# An antibody Fv against a Trm112 family protein

The target was a Trm112 family protein from a Xanthomonadales bacterium.

Target sequence: MDRRLLEILCCPATRVALRPVDREGLDRLNQQIRQGDVRRIDGAVQVDDLQEALITVDAQRIYRIDDGIPVLLADEGIAGSQFPEFR

Starting Fv, numbered sequentially along each chain: VH: QVQLVQSGGGLVQPGGSLRVSCAASGFTLRNAVMDWVRQAPGKGFEWVGRSTSKQYTETTEYAASVRGRFTISRHTSEDLLYLELNTVKTEDTAVYFCARVNLIIEDGSLYASGLNIWGQGTMVTVSS VL: DIQMTQSPSSVSASVGDRVIITCRASQGISDYVAWYQQKPGRAPRLLIYDASNLQSGVPSRFSGRGSGTEFTLTINSLQPEDFATYYCQQDSSSPYTFGGGTKVEIK

Folding the sequences together gives this model.
């Protein structure tokens, strides 16, 4: 039985598929965030730890999940170039 | 703290109109998927409609019993969700709840899985 | 539309009893069922999603089972705060229909 699909999760800027960031990756992301070294695409500094996150399968863009809700806004993403270990 | 606080409601004559409001706090309404559900006095629940986030391609769904008469809309800058009830009938008498849809990510797709946050309910009475 | 037939409509039980509530779907819906608790004058509370997943903050005495057309909610040791009305809902296809409810009352 097919469940009613809300959306296929793709990057809002590039349409590349998204996958969840695992616990280890999230911990590394949050470590960098606490150091003040993480900027969103729009230039804002990411200050709060991420609860969960999605990453494009090519590891180019990261999007946060807030209280179980994906935040799929292109300019609020985090560039994957800051995290070469995700490739 | 995540919550939904409802307002509006009251008495309306058959054929009239009324708006029920739902204010979100502790989360961003813009990104959420939201339902309206109603419960007639002493009865079970009827799903009324679903409004998806603008960040997705899907739009608003309505139950057949209200389609063409009710409208779900959002004022996302104010974190407000509305249900506009038009051309009301006595069978529309119910407590109306707004609720946030629980979201599940599975195999690169997003699915609904129940209603995890509910407003307190708003009574709408349709009577001559 | 998918009909959700819930049984029993009411049950009288004592504290400590095991209570089992059943929902039957009119067609196969995999495990796309949610269970809710509602106390008088209150909004419902989500207990179980996807037939068997316990919502955060819900006591472990609540459990859900089922797939296809048959689903159960079990309360393994009924507590005083569990006297309420319970509803299932299918989330497979719109309209996302509810069962008729089961009132759990003090014996």
């Amino acid at each position: 039985m097919d469940r009613r699909l809300l959306e296929i999760l793709c990057c809002p800027a590039t349409r590349v598929a998204l996958r969840p960031v695992d616990r280890e990756g999230l911990d590394r992301l949050n470590q960098q965030i606490r150091q003040g070294d993480v900027r969103r695409i729009d230039g804002a500094v990411q200050v709060d730890d991420l609860q969960e996150a999605l990453i494009t399968v090519d590891a180019q863009r990261i999007y946060r999940i807030d209280d179980g809700i994906p935040v799929l806004l292109a300019d609020e993403g985090i560039a994957g170039s800051q995290f070469p270990e995700f490739r | 703290q995540v919550q939904l606080v409802q307002s509006g409601g009251g008495l309306v004559q058959p054929g009239g109109s009324l708006r029920v409001s739902c204010a979100a706090s502790g989360f961003t309404l813009r990104n959420a998927v939201m339902d309206w559900v109603r419960q007639a006095p002493g009865k079970g629940f009827e799903w009324v409609g679903r409004s998806t986030s603008k960040q997705y391609t899907e739009t608003t769904e309505y139950a057949a019993s209200v389609r063409g008469r009710f409208t779900i809309s959002r004022h996302t800058s104010e974190d407000l969700l509305y249900l506009e009830l038009n051309t009301v009938k006595t069978e529309d008498t119910a407590v109306y709840f707004c609720a946030r849809v629980n979201l599940i990510i599975e195999d690169g797709s997003l699915y609904a899985s129940g209603l995890n946050i509910w407003g307190q309910g708003t009574m709408v009475t349709v009577s001559s | 539309d998918i009909q959700m037939t819930q049984s029993p409509s009411s049950v009288s039980a004592s504290v400590g009893d095991r209570v089992i509530i059943t929902c039957r779907a009119s067609q196969g819906i995999s495990d796309y069922v949610a269970w809710y608790q509602q106390k008088p004058g209150r909004a419902p509370r989500l207990l179980i999603y996807d037939a068997s997943n316990l919502q955060s903050g819900v006591p472990s005495r609540f459990s859900g089972r089922g797939s296809g057309t048959e689903f159960t909610l079990t309360i393994n040791s009924l507590q005083p705060e569990d006297f309420a009305t319970y509803y299932c809902q299918q989330d497979s296809s719109s309209p996302y229909t509810f069962g008729g409810g089961t009132k759990v009352e003090i014996k």

Every structure and binding outcome here came from computation, and none was measured.

## Around CDR-H1 and CDR-H3

We began with VH N31->F, which was predicted to benefit binding relative to the starting design. The asparagine in CDR-H1 had only grazed the target's I69, P70 and V71, whereas the phenylalanine packed against its V71 and L73. A nonpolar ring probably suited those greasy side chains better than a small amide did. Although VH L110 lost its contact with the target's P70, this mutant became the best design so far.

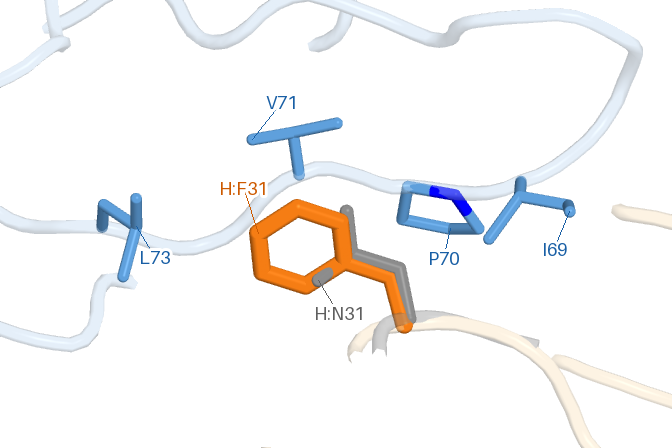
VH N31->F beside the target's I69, P70, V71 and L73, with the old side chain in gray, the new one in orange and target residues in blue. These views use one predicted model apiece and draw its polar contacts as dashes; the discussion ignores those that don't recur across predictions.

Next, VH F31->W + VH L103->F seemed, in the prediction, highly unfavorable to binding. VH F31 had rested on the target's V71 and L73, and VH L103, in CDR-H3, on its I69. With both enlarged, the complex could not be modelled with confidence. Crowding was one possibility, but neither edit could be blamed individually.

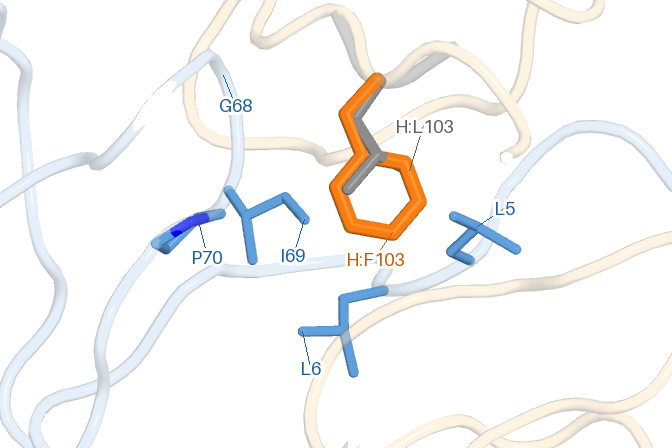
VH L103->F with the target's L5, L6, G68, I69 and P70.

## Along the target's N-terminal stretch

For VH S109->F + VL Y32->Q, the computed verdict was improved binding. The CDR-H3 serine had hardly reached the target, while the phenylalanine lay against its L5 and I8, plausibly burying more hydrophobic surface. In CDR-L1, the glutamine kept the tyrosine's packing on the target's R3, let go of D2, and moved its hydrogen bond from the backbone of R3 to that of R4. VL D31 gained a salt bridge to the target's R3, and VH A112 slipped off its L6. We carried both edits forward.

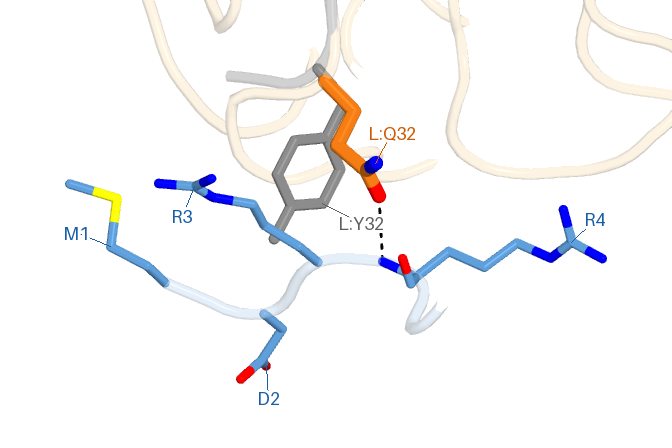
VL Y32->Q with the target's M1, D2, R3 and R4.

With VH R30->V + VH L110->A, the complex was expected to form far less readily than with the best design so far. VH R30 had merely brushed the target's L73. VH L110, however, had made backbone hydrogen bonds to the target's strand at L6 and E7, and packed on L6, E7 and L9. Losing the leucine was the likelier culprit, but no reliable structure emerged to confirm that.

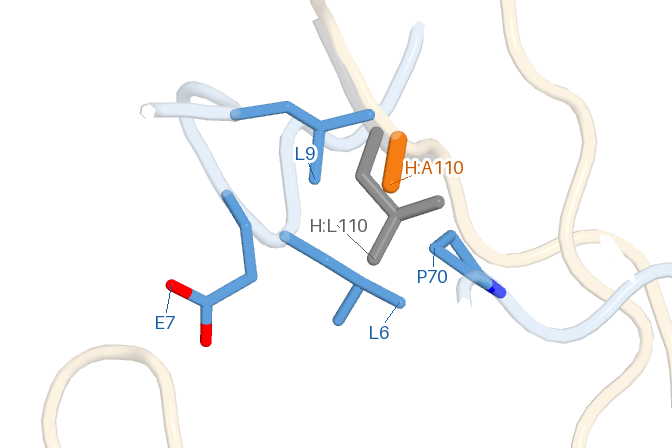
VH L110->A with the target's L6, E7, L9 and P70.

## The two flanks of the site

Carrying VH F31->Y + VH Q55->V, the binder was predicted to be severely impaired in binding. The tyrosine still covered the target's V71 and L73, and reached I69 as well. In CDR-H2, VH Q55 had hydrogen-bonded to the backbone of the target's P70 and L72. Valine kept the packing on L72 but had no polar group to make those bonds, which may have accounted for part of the loss.

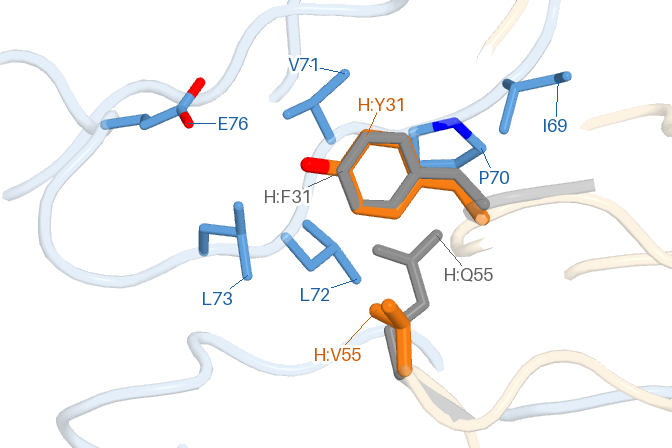
VH F31->Y + VH Q55->V among the target's I69, P70, V71, L72, L73 and E76.

The reversion VL Q32->Y was likely neutral for binding, by the prediction, and the glutamine stayed. The tyrosine packed on the target's D2 and R4, in place of the glutamine's contact with R3 and backbone hydrogen bond to R4. Salt bridges from VH E106 and VL D31 to the target's R3 disappeared, while VH A112 returned to its L6. Since either residue served about equally well, the earlier paired gain probably came mainly from VH F109.

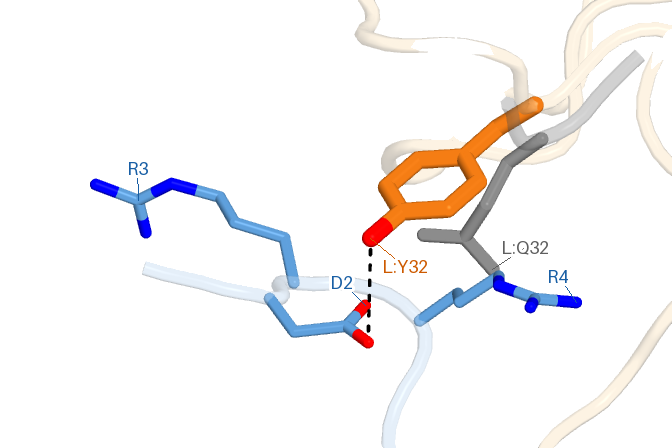
VL Q32->Y with the target's D2, R3 and R4.

Placed in the best design so far, VH Y111->A + VL D31->Y appeared unfavorable to modelled binding. VH Y111 had spread across the target's R3, R4 and L5, but alanine reached only R3. The new VL Y31 packed on that arginine in place of a salt bridge, and VH E106 lost its bridge too. Less coverage and less charge pairing could both have hurt, despite a new hydrogen bond from the VH A112 backbone to the target's R3.

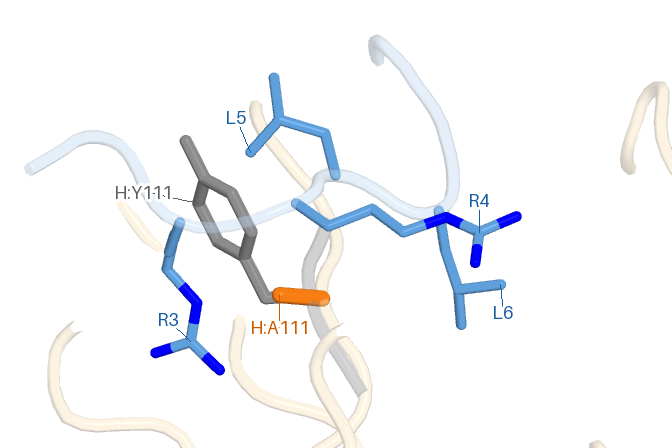
VH Y111->A with the target's R3, R4, L5 and L6.

For VH F31->Y on its own, the predicted verdict was weaker binding. The ring stayed on the target's V71 and L73, and the hydroxyl even added a hydrogen bond to its E76, so the contacts did not explain the decline. Perhaps taking the hydroxyl out of water cost more than the bond repaid. The drop was smaller than when VH Q55->V accompanied it, suggesting that the CDR-H2 glutamine mattered too.

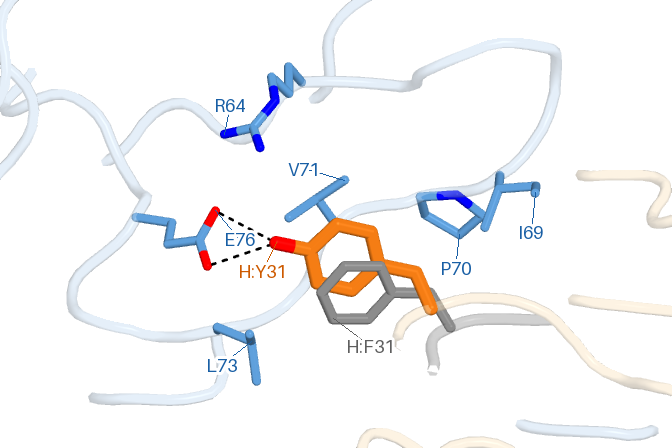
VH F31->Y with the target's R64, I69, P70, V71, L73 and E76.

If the binder took on VH F109->W + VH Y111->L + VL S92->D, its complex was expected to form much less readily. The tryptophan packed on the target's L5 and I8, just as the phenylalanine had. The leucine held L5 but gave up R3 and R4, and the CDR-L3 aspartate lost even the serine's faint touch on R4. VH L110 also replaced VH I105 against the target's P70. As with alanine, removing the VH Y111 ring reduced contact with the arginines, though this mutant could not isolate that effect.

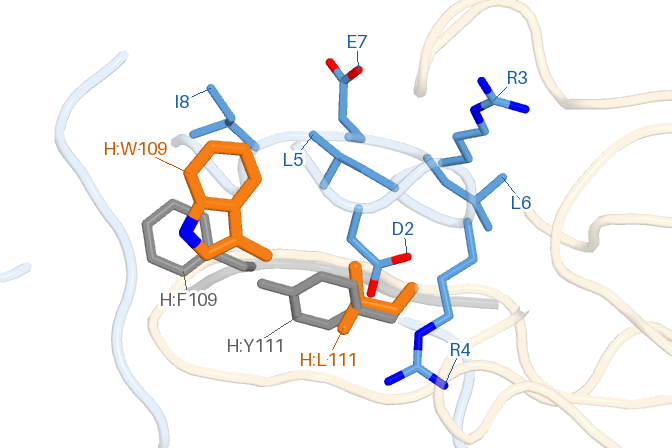
VH Y111->L + VH F109->W along the target's D2 through I8.

With VH F31->N + VH L110->I + VL D50->Y, the binder was greatly impaired in computed binding and gave no dependable model of the complex. These edits removed the ring from the target's V71 and L73, put a beta-branched residue where VH L110 paired with its strand, and took away the CDR-L2 acid that had bridged to its R3. Undoing VH F31 was already expected to cost something, but the shares of the other edits remained unknown.

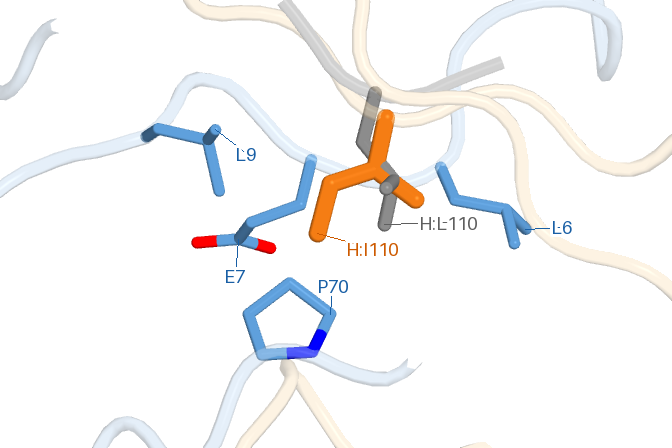
VH L110->I with the target's L6, E7, L9 and P70.

## Where the light chain met CDR-H3

VH S113->D + VL S92->T + VL Y96->Q was likely beneficial for binding, according to the prediction. VH position 113 made no lasting target contact as either residue, and the visible changes centered on CDR-L3. VL Y96 had packed on and hydrogen-bonded to the target's R4, which the glutamine only skimmed. Instead, the backbones of VL T92 and VL D91 hydrogen-bonded to R4, and VL D91 formed a salt bridge with it.

At the target's R3, VL S30 gained packing and VL D31 lost its bridge. Removing the bulky tyrosine may have let R4 settle against the acid and backbone of CDR-L3, but no edit was tested alone. All three entered the best design so far.

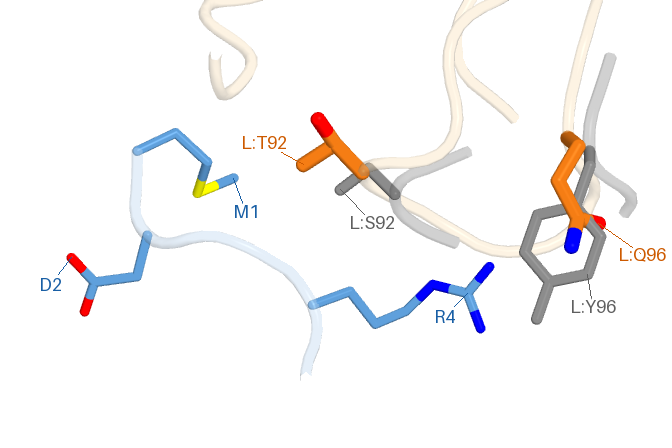
VL S92->T + VL Y96->Q with the target's M1, D2 and R4.

VH F109->R + VL S30->N + VL D91->Y then looked strongly unfavorable to predicted binding. The arginine kept the target's L5 but lost I8, and the asparagine no longer held R3. VL Y91 made only glancing contact with the target's arginines, giving up both the salt bridge and the backbone hydrogen bond to R4. VL Q32 lost its bond to R4 as well. Adding a positive charge while removing an acid was probably a poor match for this basic stretch.

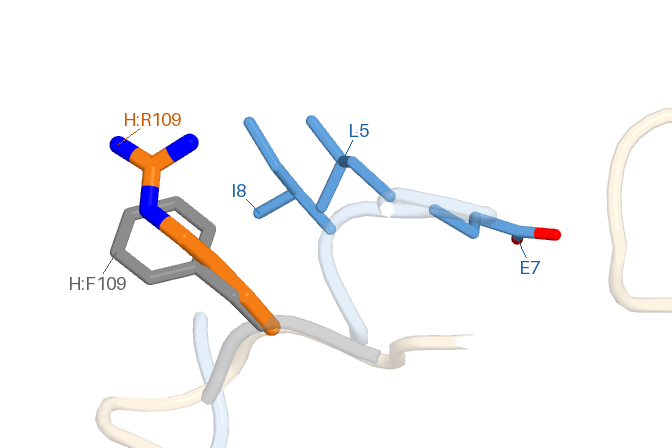
VH F109->R with the target's L5, E7 and I8.

The modelled verdict on VH F109->Y + VL Q32->K was poorer binding. The tyrosine preserved the packing on the target's L5 and I8. The lysine, though, kept neither of the glutamine's contacts with R3 and R4, and VL D50 lost its salt bridge to R3. Repulsion between lysine and those arginines was a reasonable explanation, although the added hydroxyl might also have contributed.

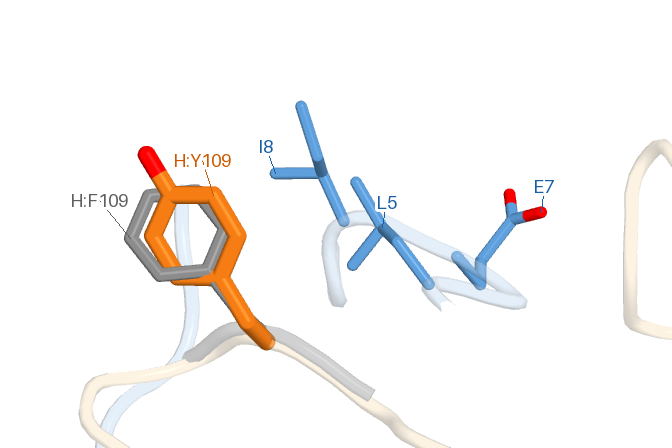
VH F109->Y with the target's L5, E7 and I8.

After the single edit VH Y111->D, the complex was predicted to form far less readily. The aspartate did make a salt bridge to the target's R3 and a hydrogen bond to its L5 backbone, but the ring's packing across R3, R4 and L5 was gone. The changes spread: VH I105 left the target's L9, VH F109 left its I8, and VL D91 lost its backbone bond to R4, while VH G108 gained one to L18. Together with the alanine and leucine mutants, this suggested that the broad aromatic ring supplied packing that a matching charge could not replace.

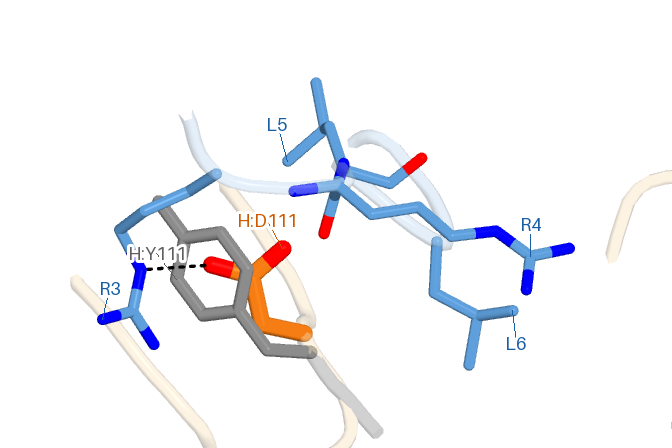
VH Y111->D with the target's R3, R4, L5 and L6.

## Across the heavy-chain loops

Carrying VH F31->Y + VH A32->Q + VH T57->I, the binder was expected to be badly impaired in binding, and its position on the target was uncertain. The tyrosine had already fared worse than phenylalanine by itself. The glutamine added bulk where VH A32 had just skirted the target's I69. VH T57 had hydrogen-bonded to the target's E7 through both backbone and side chain, and isoleucine lacked the hydroxyl. Any of these could have contributed.

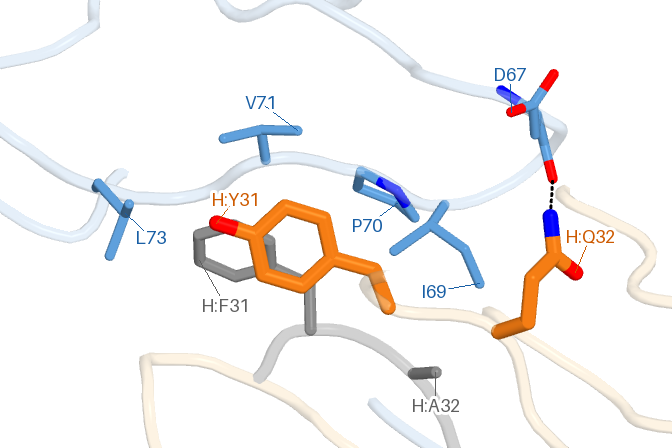
VH F31->Y + VH A32->Q with the target's D67, I69, P70, V71 and L73.

VH I105->V + VH L110->A + VL I29->Q was, by computation, likely very detrimental to binding. The valine retained the target's L9 and P70 but fell short of L54 and I65. The alanine kept the backbone hydrogen bonds to L6 and E7, yet packed only on L9. VL position 29 stayed at the fringe of the target's M1. Farther away, VH Q55 lost its hold on the target's P70 and L72. Backbone pairing was apparently not enough once the hydrophobic side chains had shrunk.

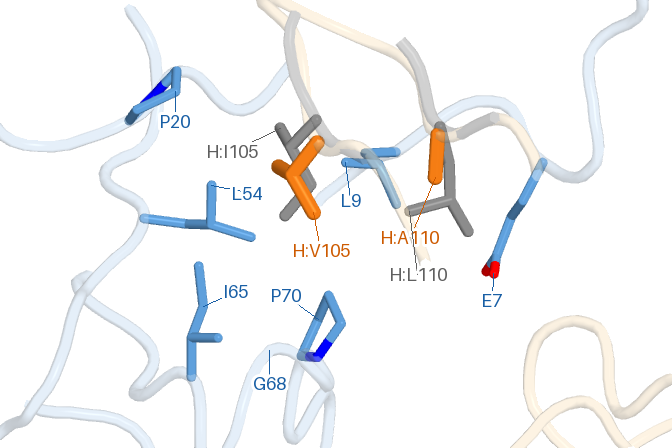
VH L110->A + VH I105->V with the target's E7, L9, P20, L54, I65, G68 and P70.

VH R100->N, placed in the best design so far, seemed very unfavorable to predicted binding. This CDR-H3 arginine had formed a salt bridge with the target's D67 and packed on its I69. The shorter, neutral asparagine made no stable contact with the target. Because the edit came alone, the loss pointed to the arginine's reach, its charge, or both.

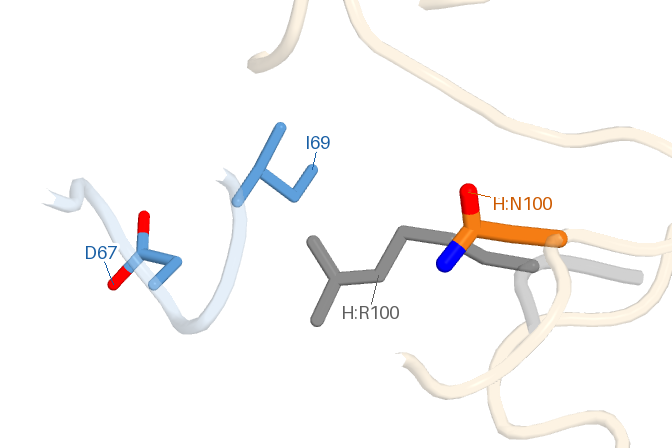
VH R100->N with the target's D67 and I69.

## The whole interface

The best design overall carried VH N31->F + VH S109->F + VH S113->D + VL Y32->Q + VL S92->T + VL Y96->Q. It was predicted to bind far better than the starting design, with a confidently modelled interface.

Final Fv: VH: QVQLVQSGGGLVQPGGSLRVSCAASGFTLRFAVMDWVRQAPGKGFEWVGRSTSKQYTETTEYAASVRGRFTISRHTSEDLLYLELNTVKTEDTAVYFCARVNLIIEDGFLYADGLNIWGQGTMVTVSS VL: DIQMTQSPSSVSASVGDRVIITCRASQGISDQVAWYQQKPGRAPRLLIYDASNLQSGVPSRFSGRGSGTEFTLTINSLQPEDFATYYCQQDTSSPQTFGGGTKVEIK

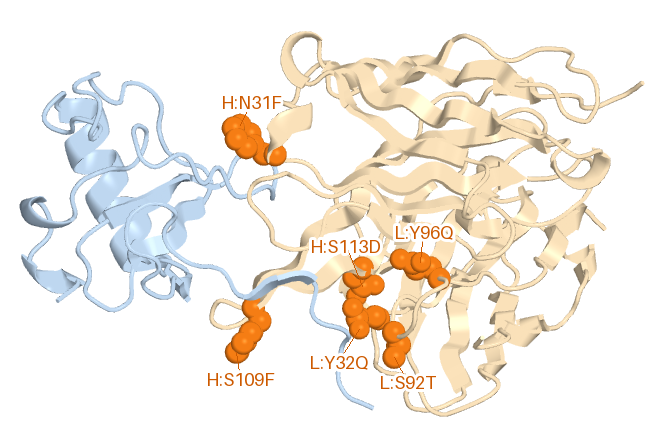
The whole final complex, with the target in pale blue, the binder in pale orange and side chains that differ from the start as orange spheres.

So what did this target want? The predictions favored a CDR-H3 that paired with its strand through the backbones of VH G108 and VH L110 and covered the nearby surface with large side chains. VH F109 lay on the target's L5 and I8, VH L110 on L6, E7 and L9, and VH I105 on L9, L54, I65 and P70. Single edits gave the clearest support to tyrosine at VH 111, across the target's R3 to L5, to arginine at VH 100, opposite D67, and to phenylalanine at VH 31, on V71 and L73.

Around that core, the favored designs kept hydrogen-bonding side chains at VH Q55 and VH T57, facing the target's P70 and L72 backbone and its E7. They met its R3 with the acid VL D50, and its R4 with VH E61, VL D91 and the CDR-L3 backbone, although the like-charged VH R50 remained close by. VL 32 accepted glutamine or tyrosine.

The predictions argued against replacing VH R100 with a short neutral residue, or adding a hydroxyl to VH F31. Less directly, from combined edits, they disfavored shrinking the CDR-H3 hydrophobic residues and adding positive charge near the target's R3 and R4. They also warned against trading the broad packing of VH Y111 for a salt bridge.